# Mutations in a minibinder against a DUF2190 domain-containing protein

The target is a bacterial DUF2190 domain-containing protein, and the sequence used may represent one domain of it.

Target sequence: MSTTLKNISVYNPGQDITGEAGGSITARTFLKINGNRTGGGNINVVTATAAGRVCGVAANDAASGELVTIARGNSRVVKVTTAGIVVAGAEVEVGSAGKAVTLDAGVAVGYAITGAASGADAEISLY

Its binding site combines loop and strand residues from three stretches: Gly84 to Ala90, Thr102 to Asp104, and Thr114 to Ala120.

The binder is a helical minibinder of 72 residues that starts as: QSAMERRIWDIFYDALREMVRRGLEDPNEFVMIWGNLLAQRGVSPREVRLATKEINAAMENFPRVLEEVRRQ

A model of the two together, with the target as the first chain:
Amino acid sequence: MSTTLKNISVYNPGQDITGEAGGSITARTFLKINGNRTGGGNINVVTATAAGRVCGVAANDAASGELVTIARGNSRVVKVTTAGIVVAGAEVEVGSAGKAVTLDAGVAVGYAITGAASGADAEISLY
Amino acid sequence: QSAMERRIWDIFYDALREMVRRGLEDPNEFVMIWGNLLAQRGVSPREVRLATKEINAAMENFPRVLEEVRRQ
């Protein structure tokens, strides 16, 4: 006797996934979904829009059409470049160029385990 | 400006004075010192948001702000 599973996870929790860059991407910046999967079957991503939702953080630099490893998962701690001062414990949102800024009116995407001066990397626990 | 905003700024300048006392110049060292002082004095990260815009403006020329405190 067997049971056929009708729904299998596409990605496991906290698994790095491969995306295809829809434009220039810098490591340690937030990414967002840029449409449906590409012709190669990869997740289609670009630098996240300020105040918006994210799908993870870029693990490497990528030019348009290149592959990028997406670091993601609730409670995963990753380095993210800041675009403003972030103190430890503060929630963050996406600022300019996919960089972290202190939460204001945007979507909270994580919080700082360790803060940073503007332009330095903070350690962000992702939501 | 609220009393909490003034308190945040008082702590900001205390952190700069500690930077001067220790001979530090790196803005990241400032953030570590200031963050610890805020926590020690019971100012939450949420409360710090009240002054974030003005603090970011001040930090745009950190060497000048630090030197101004050094000369006092």

Structures and outcomes alike come from computer prediction, and none is measured in an experiment. Each mutant is made from, and compared with, the best design so far, called the working design.

## Phenylalanine 30 to tyrosine and leucine 38 to phenylalanine

Relative to the working design, this pair makes a far poorer predicted binder. The binder's Phe30 and Leu38, in helix 2, originally graze target Ile85 and Val87, respectively. The mutant cannot be placed reliably, so neither the added hydroxyl nor the new ring can be singled out.

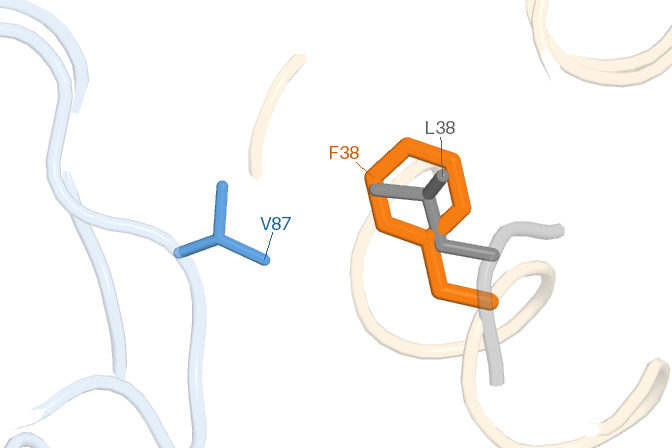
Leucine 38 to phenylalanine near target Val87, with the old side chain gray, the new one orange and target residues blue. These views use one predicted model apiece and draw its polar contacts as dashes; the description keeps to bonds found in a majority of the models.

## Leucine 38 to tyrosine

Once this mutation is made, the binder is expected to grip far more loosely. Leu38's light contact with target Val87 gives way to an uncertain binding mode. A large polar ring may fit poorly here.

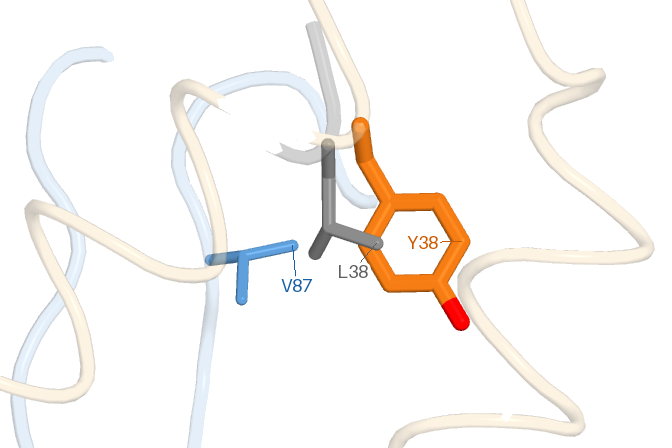
Leucine 38 to tyrosine near target Val87.

## Leucine 50 to lysine and arginine 64 to glutamate

With both mutations present, the predicted hold tightens, and this mutant becomes the working design. Neither position, in binder helices 3 and 4 respectively, touches the target consistently before or after, so contacts do not explain the gain.

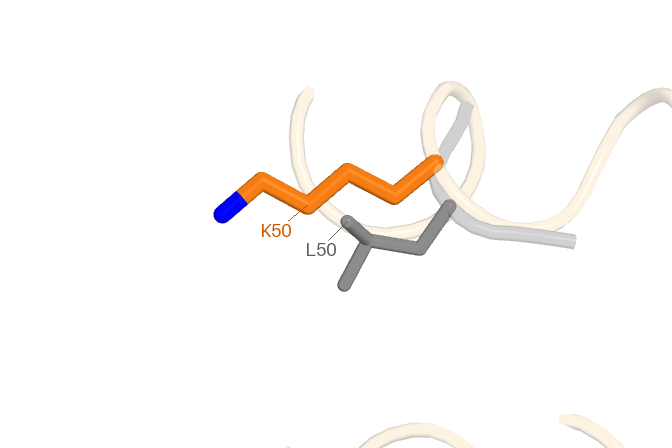
Leucine 50 to lysine, with no target residue close enough to draw.

## Proline 27 to tyrosine and proline 45 to serine

These mutations shift predicted binding very unfavorably. The binder's Pro27, in helix 2, brushes target Ala117, while Pro45, in helix 3, rests against Gly89 and Ala90. The mutant has no dependable placement. Serine may lack the compact nonpolar surface these small residues favor, although the tyrosine could also be responsible.

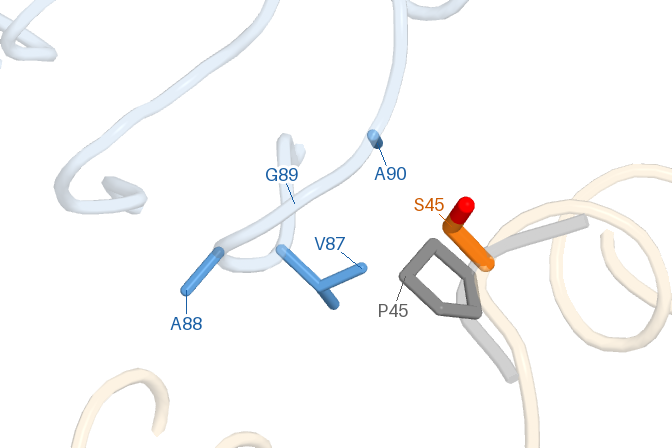
Proline 45 to serine, overlaid on the working design's pose, beside target Val87 to Ala90.

## Asparagine 28 to methionine and valine 31 to isoleucine

This mutant is a far worse predicted binder than the working design. In binder helix 2, Asn28 hydrogen-bonds to the backbone of target Ala117, and Val31 nestles among Ile85, Ala116 and Ala117. Methionine cannot donate that bond and isoleucine adds bulk, but without a reliable mutant complex either explanation is tentative.

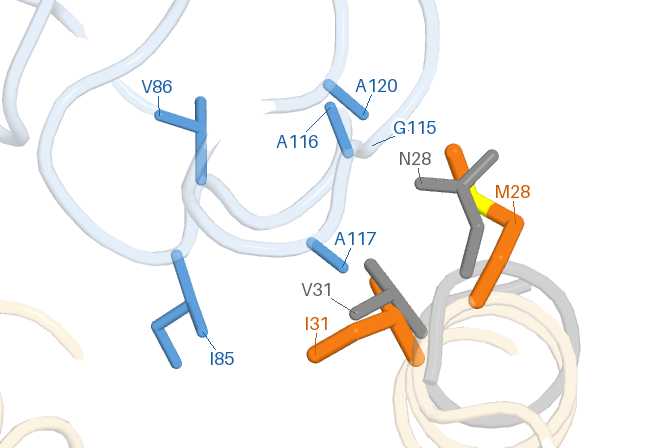
Valine 31 to isoleucine and asparagine 28 to methionine near target Ile85, Ala116 and Ala117.

## Valine 31 to phenylalanine

This mutation alone makes a far poorer predicted binder. Valine's packing against target Ile85, Ala116 and Ala117 gives way to no well-defined complex, suggesting that the space is too tight for a ring.

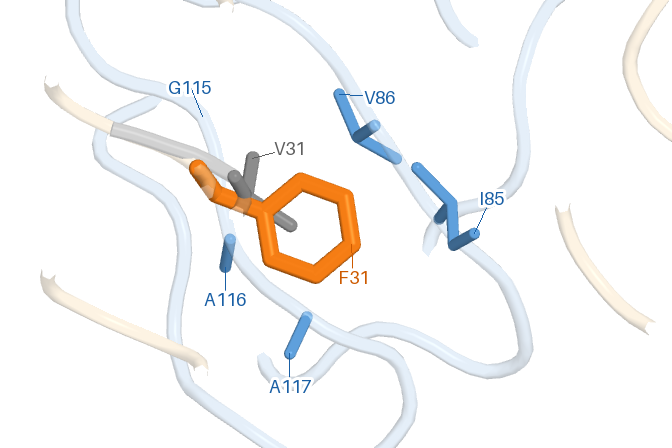
Valine 31 to phenylalanine near target Ile85, Ala116 and Ala117.

## Arginine 49 to alanine

Once this mutation is made, the binder is predicted to grip more tightly, and alanine is carried forward. Arg49, in binder helix 3, lies against target Thr102 and Leu103 and hydrogen-bonds to the backbones of Leu103 and Asp104. Alanine only skims Thr102 and Leu103. The lost contacts do not explain the gain, though immobilizing and desolvating arginine may cost more than its bonds return.

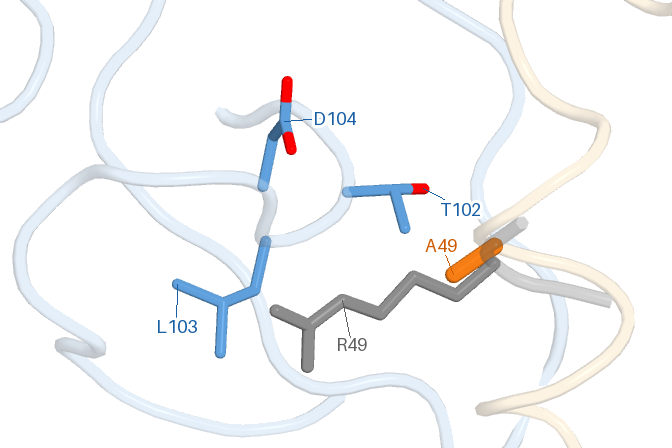
Arginine 49 to alanine beside target Thr102, Leu103 and Asp104.

## Methionine 32 to leucine and asparagine 56 to phenylalanine

Placed in the working design, this pair sharply weakens computed binding. In binder helix 2, Met32 packs against target Thr114, whereas leucine only grazes Thr114 and Gly115. In helix 3, phenylalanine replaces Asn56's hydrogen bond to the target Ile85 backbone with packing, and binder Ile55 loses its contact with Ile85. The ring apparently cannot offset these losses.

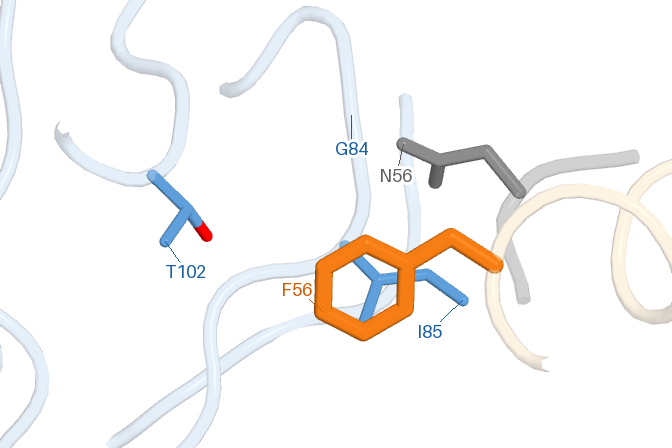
Asparagine 56 to phenylalanine near target Gly84, Ile85 and Thr102.

## Leucine 38 to valine and proline 45 to phenylalanine

With these mutations, the modelled hold loosens greatly. Beforehand, binder Leu38 just reaches target Val87 and Pro45 sits against Gly89 and Ala90; afterward, no trustworthy arrangement emerges. Phenylalanine may obstruct this close approach, or valine, a poorer helix former than leucine, may disturb helix 2.

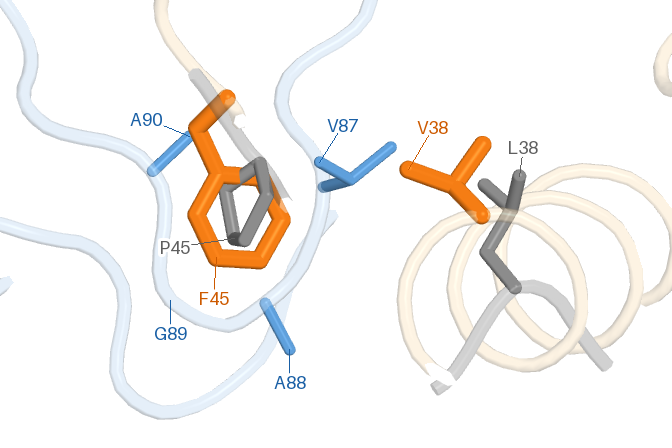
Proline 45 to phenylalanine and leucine 38 to valine near target Val87 to Ala90.

## Tryptophan 34 to phenylalanine and threonine 52 to isoleucine

This mutant is a better predicted binder and becomes the working design. In binder helix 2, Trp34 contacts target Ile85 and Val87, while phenylalanine keeps only Val87. In helix 3, isoleucine packs against Ile85 and Thr102, which Thr52 scarcely reaches. Binder Val31 also gains target Gly115, and binder Lys53 forms a salt bridge with Asp104. Isoleucine plausibly covers the nonpolar Ile85 better, although the two mutations' contributions are not separated.

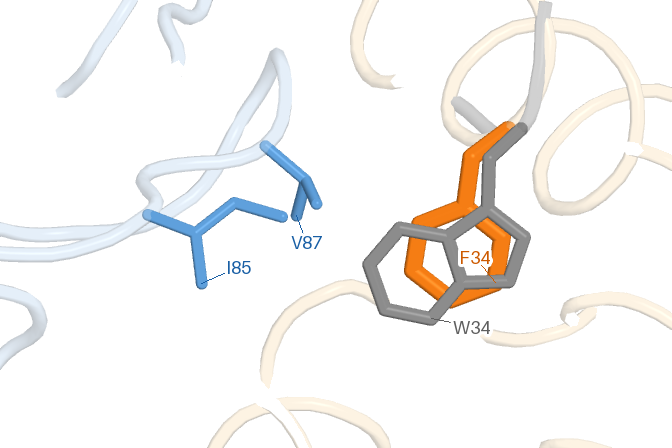
Tryptophan 34 to phenylalanine beside target Ile85 and Val87.

## Asparagine 28 to methionine and isoleucine 55 to tryptophan

Relative to the working design, this pair makes a much poorer predicted binder. Binder Asn28 bonds to the target Ala117 backbone, and Ile55, in helix 3, leans on Ile85. The mutant's position is unresolved. Loss of the amide, crowding by tryptophan, or both could be responsible.

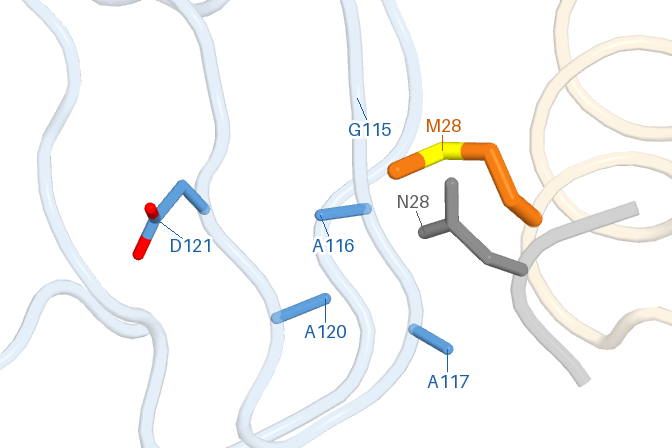
Asparagine 28 to methionine near target Ala116, Ala117 and Ala120.

## Asparagine 56 to aspartate

After this mutation, the binder is expected to grip about as tightly, and the working design keeps asparagine. Aspartate preserves the hydrogen bond to the target Ile85 backbone and adds contact with Gly84. A short hydrogen-bond acceptor, charged or neutral, appears sufficient.

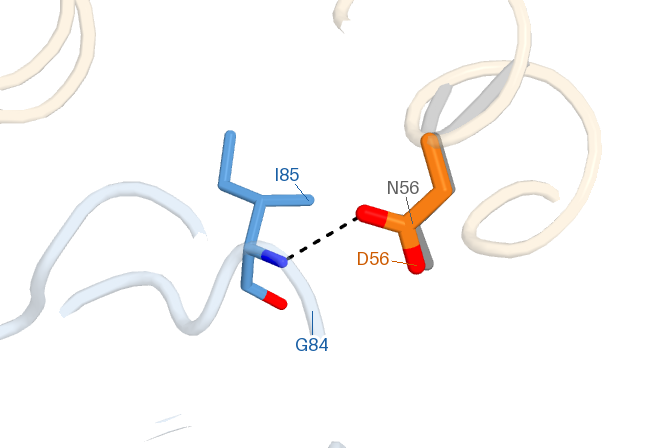
Asparagine 56 to aspartate beside target Gly84 and Ile85.

## Phenylalanine 34 to histidine and isoleucine 52 to valine

With both present, the predicted hold loosens greatly. Histidine gives up Phe34's packing against target Val87, and valine keeps Thr102 but loses Ile85. Binder Val31 also parts from Gly115. The more polar ring and shorter side chain probably leave the hydrophobic patch less covered.

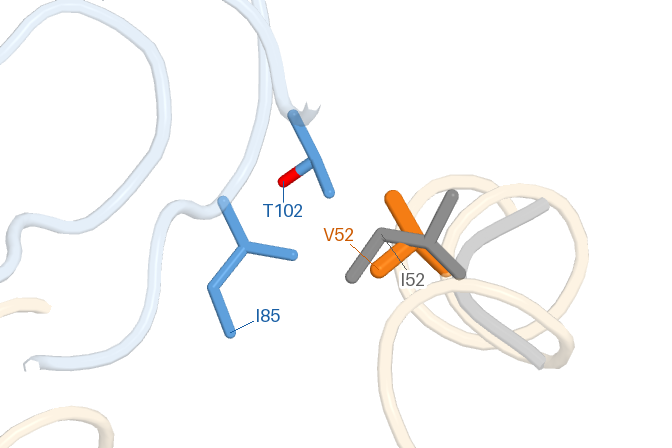
Isoleucine 52 to valine near target Ile85 and Thr102.

## Isoleucine 52 to leucine

This mutation shifts computed binding unfavorably. Leucine retains target Thr102 but loses Ile85. The salt bridge from binder Lys53 to Asp104 disappears, while one forms from binder Arg46 to Glu91. Because leucine and isoleucine are isomers, branching seems to matter here beyond hydrophobicity.

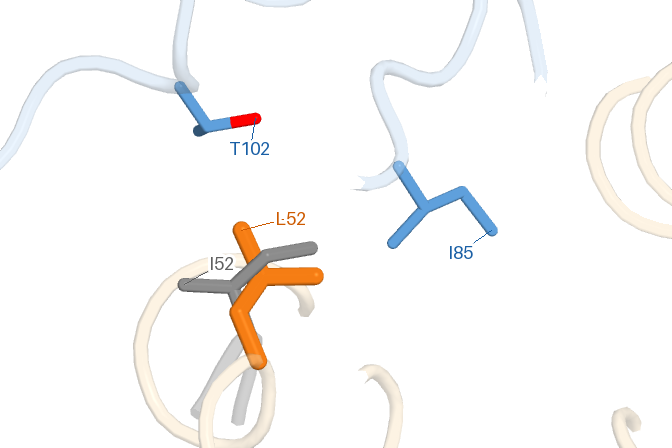
Isoleucine 52 to leucine near target Ile85 and Thr102.

## Leucine 38 to phenylalanine and isoleucine 52 to lysine

This mutant is a far worse predicted binder. Binder position 38 loses its slight contact with target Val87. Lysine still packs against Thr102 and adds a bond to its backbone, but abandons Ile85, and binder Lys53 loses its bridge to Asp104. New packing of binder Phe30 and Phe34 against Ile85, and Pro45 against Ala88, apparently does not compensate.

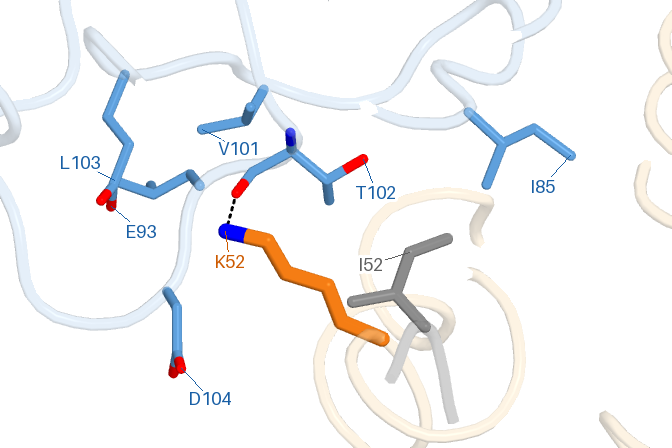
Isoleucine 52 to lysine near target Ile85, Thr102 and Asp104.

## Proline 27 to valine and methionine 32 to threonine

Together these mutations make a poorer predicted binder. Valine meets target Ala117 more fully than proline does, but threonine loses methionine's contacts with Thr114 and Gly115. Binder Asn28 also loses its bond to Ala117, and Val31 its contact with Gly115. Methionine's reach may help seat this part of helix 2.

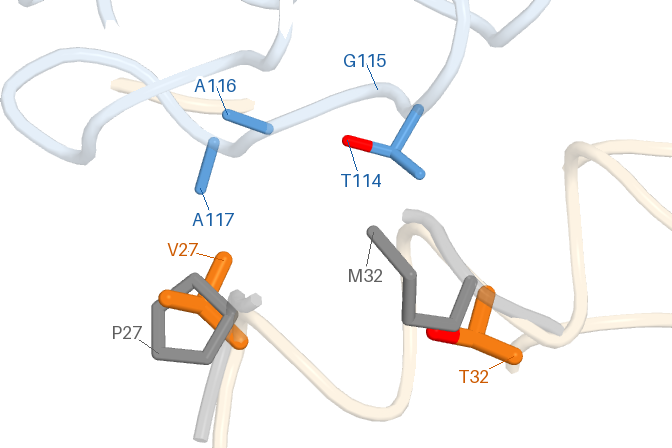
Methionine 32 to threonine and proline 27 to valine beside target Thr114 to Ala117.

## The final design and what the predictions favor

The best design carries leucine 50 to lysine, arginine 64 to glutamate, arginine 49 to alanine, tryptophan 34 to phenylalanine and threonine 52 to isoleucine. It is predicted to bind far better than the starting design, through a confidently modelled interface.

Final sequence: QSAMERRIWDIFYDALREMVRRGLEDPNEFVMIFGNLLAQRGVSPREVAKAIKEINAAMENFPEVLEEVRRQ

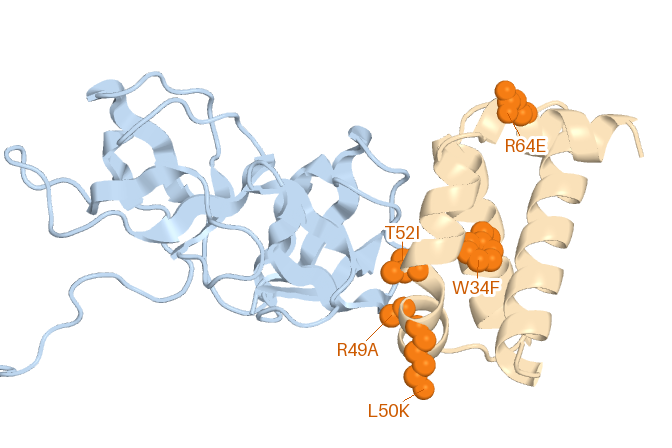
The final complex, with the target pale blue, the binder pale orange and side chains that differ from the start as orange spheres.

The predictions favor closely fitted nonpolar cover for target Ile85 and Val87, supplied by binder Val31, Phe34, Ile52 and Ile55. On either side, the long Met32 reaches target Thr114 and Gly115, and the compact Pro45 meets Gly89 and Ala90. Short polar side chains bond to the target backbone: Asn28 at Ala117, and asparagine or aspartate 56 at Ile85. Binder Lys53 pairs with target Asp104, while position 49 does better as alanine than as arginine.

Single mutations argue against phenylalanine at binder position 31, tyrosine at 38 and leucine at 52. Paired mutations suggest, less certainly, avoiding polar residues at 34 and 52, bulky rings at 55 and 56, and replacement of Asn28, Met32 or Pro45.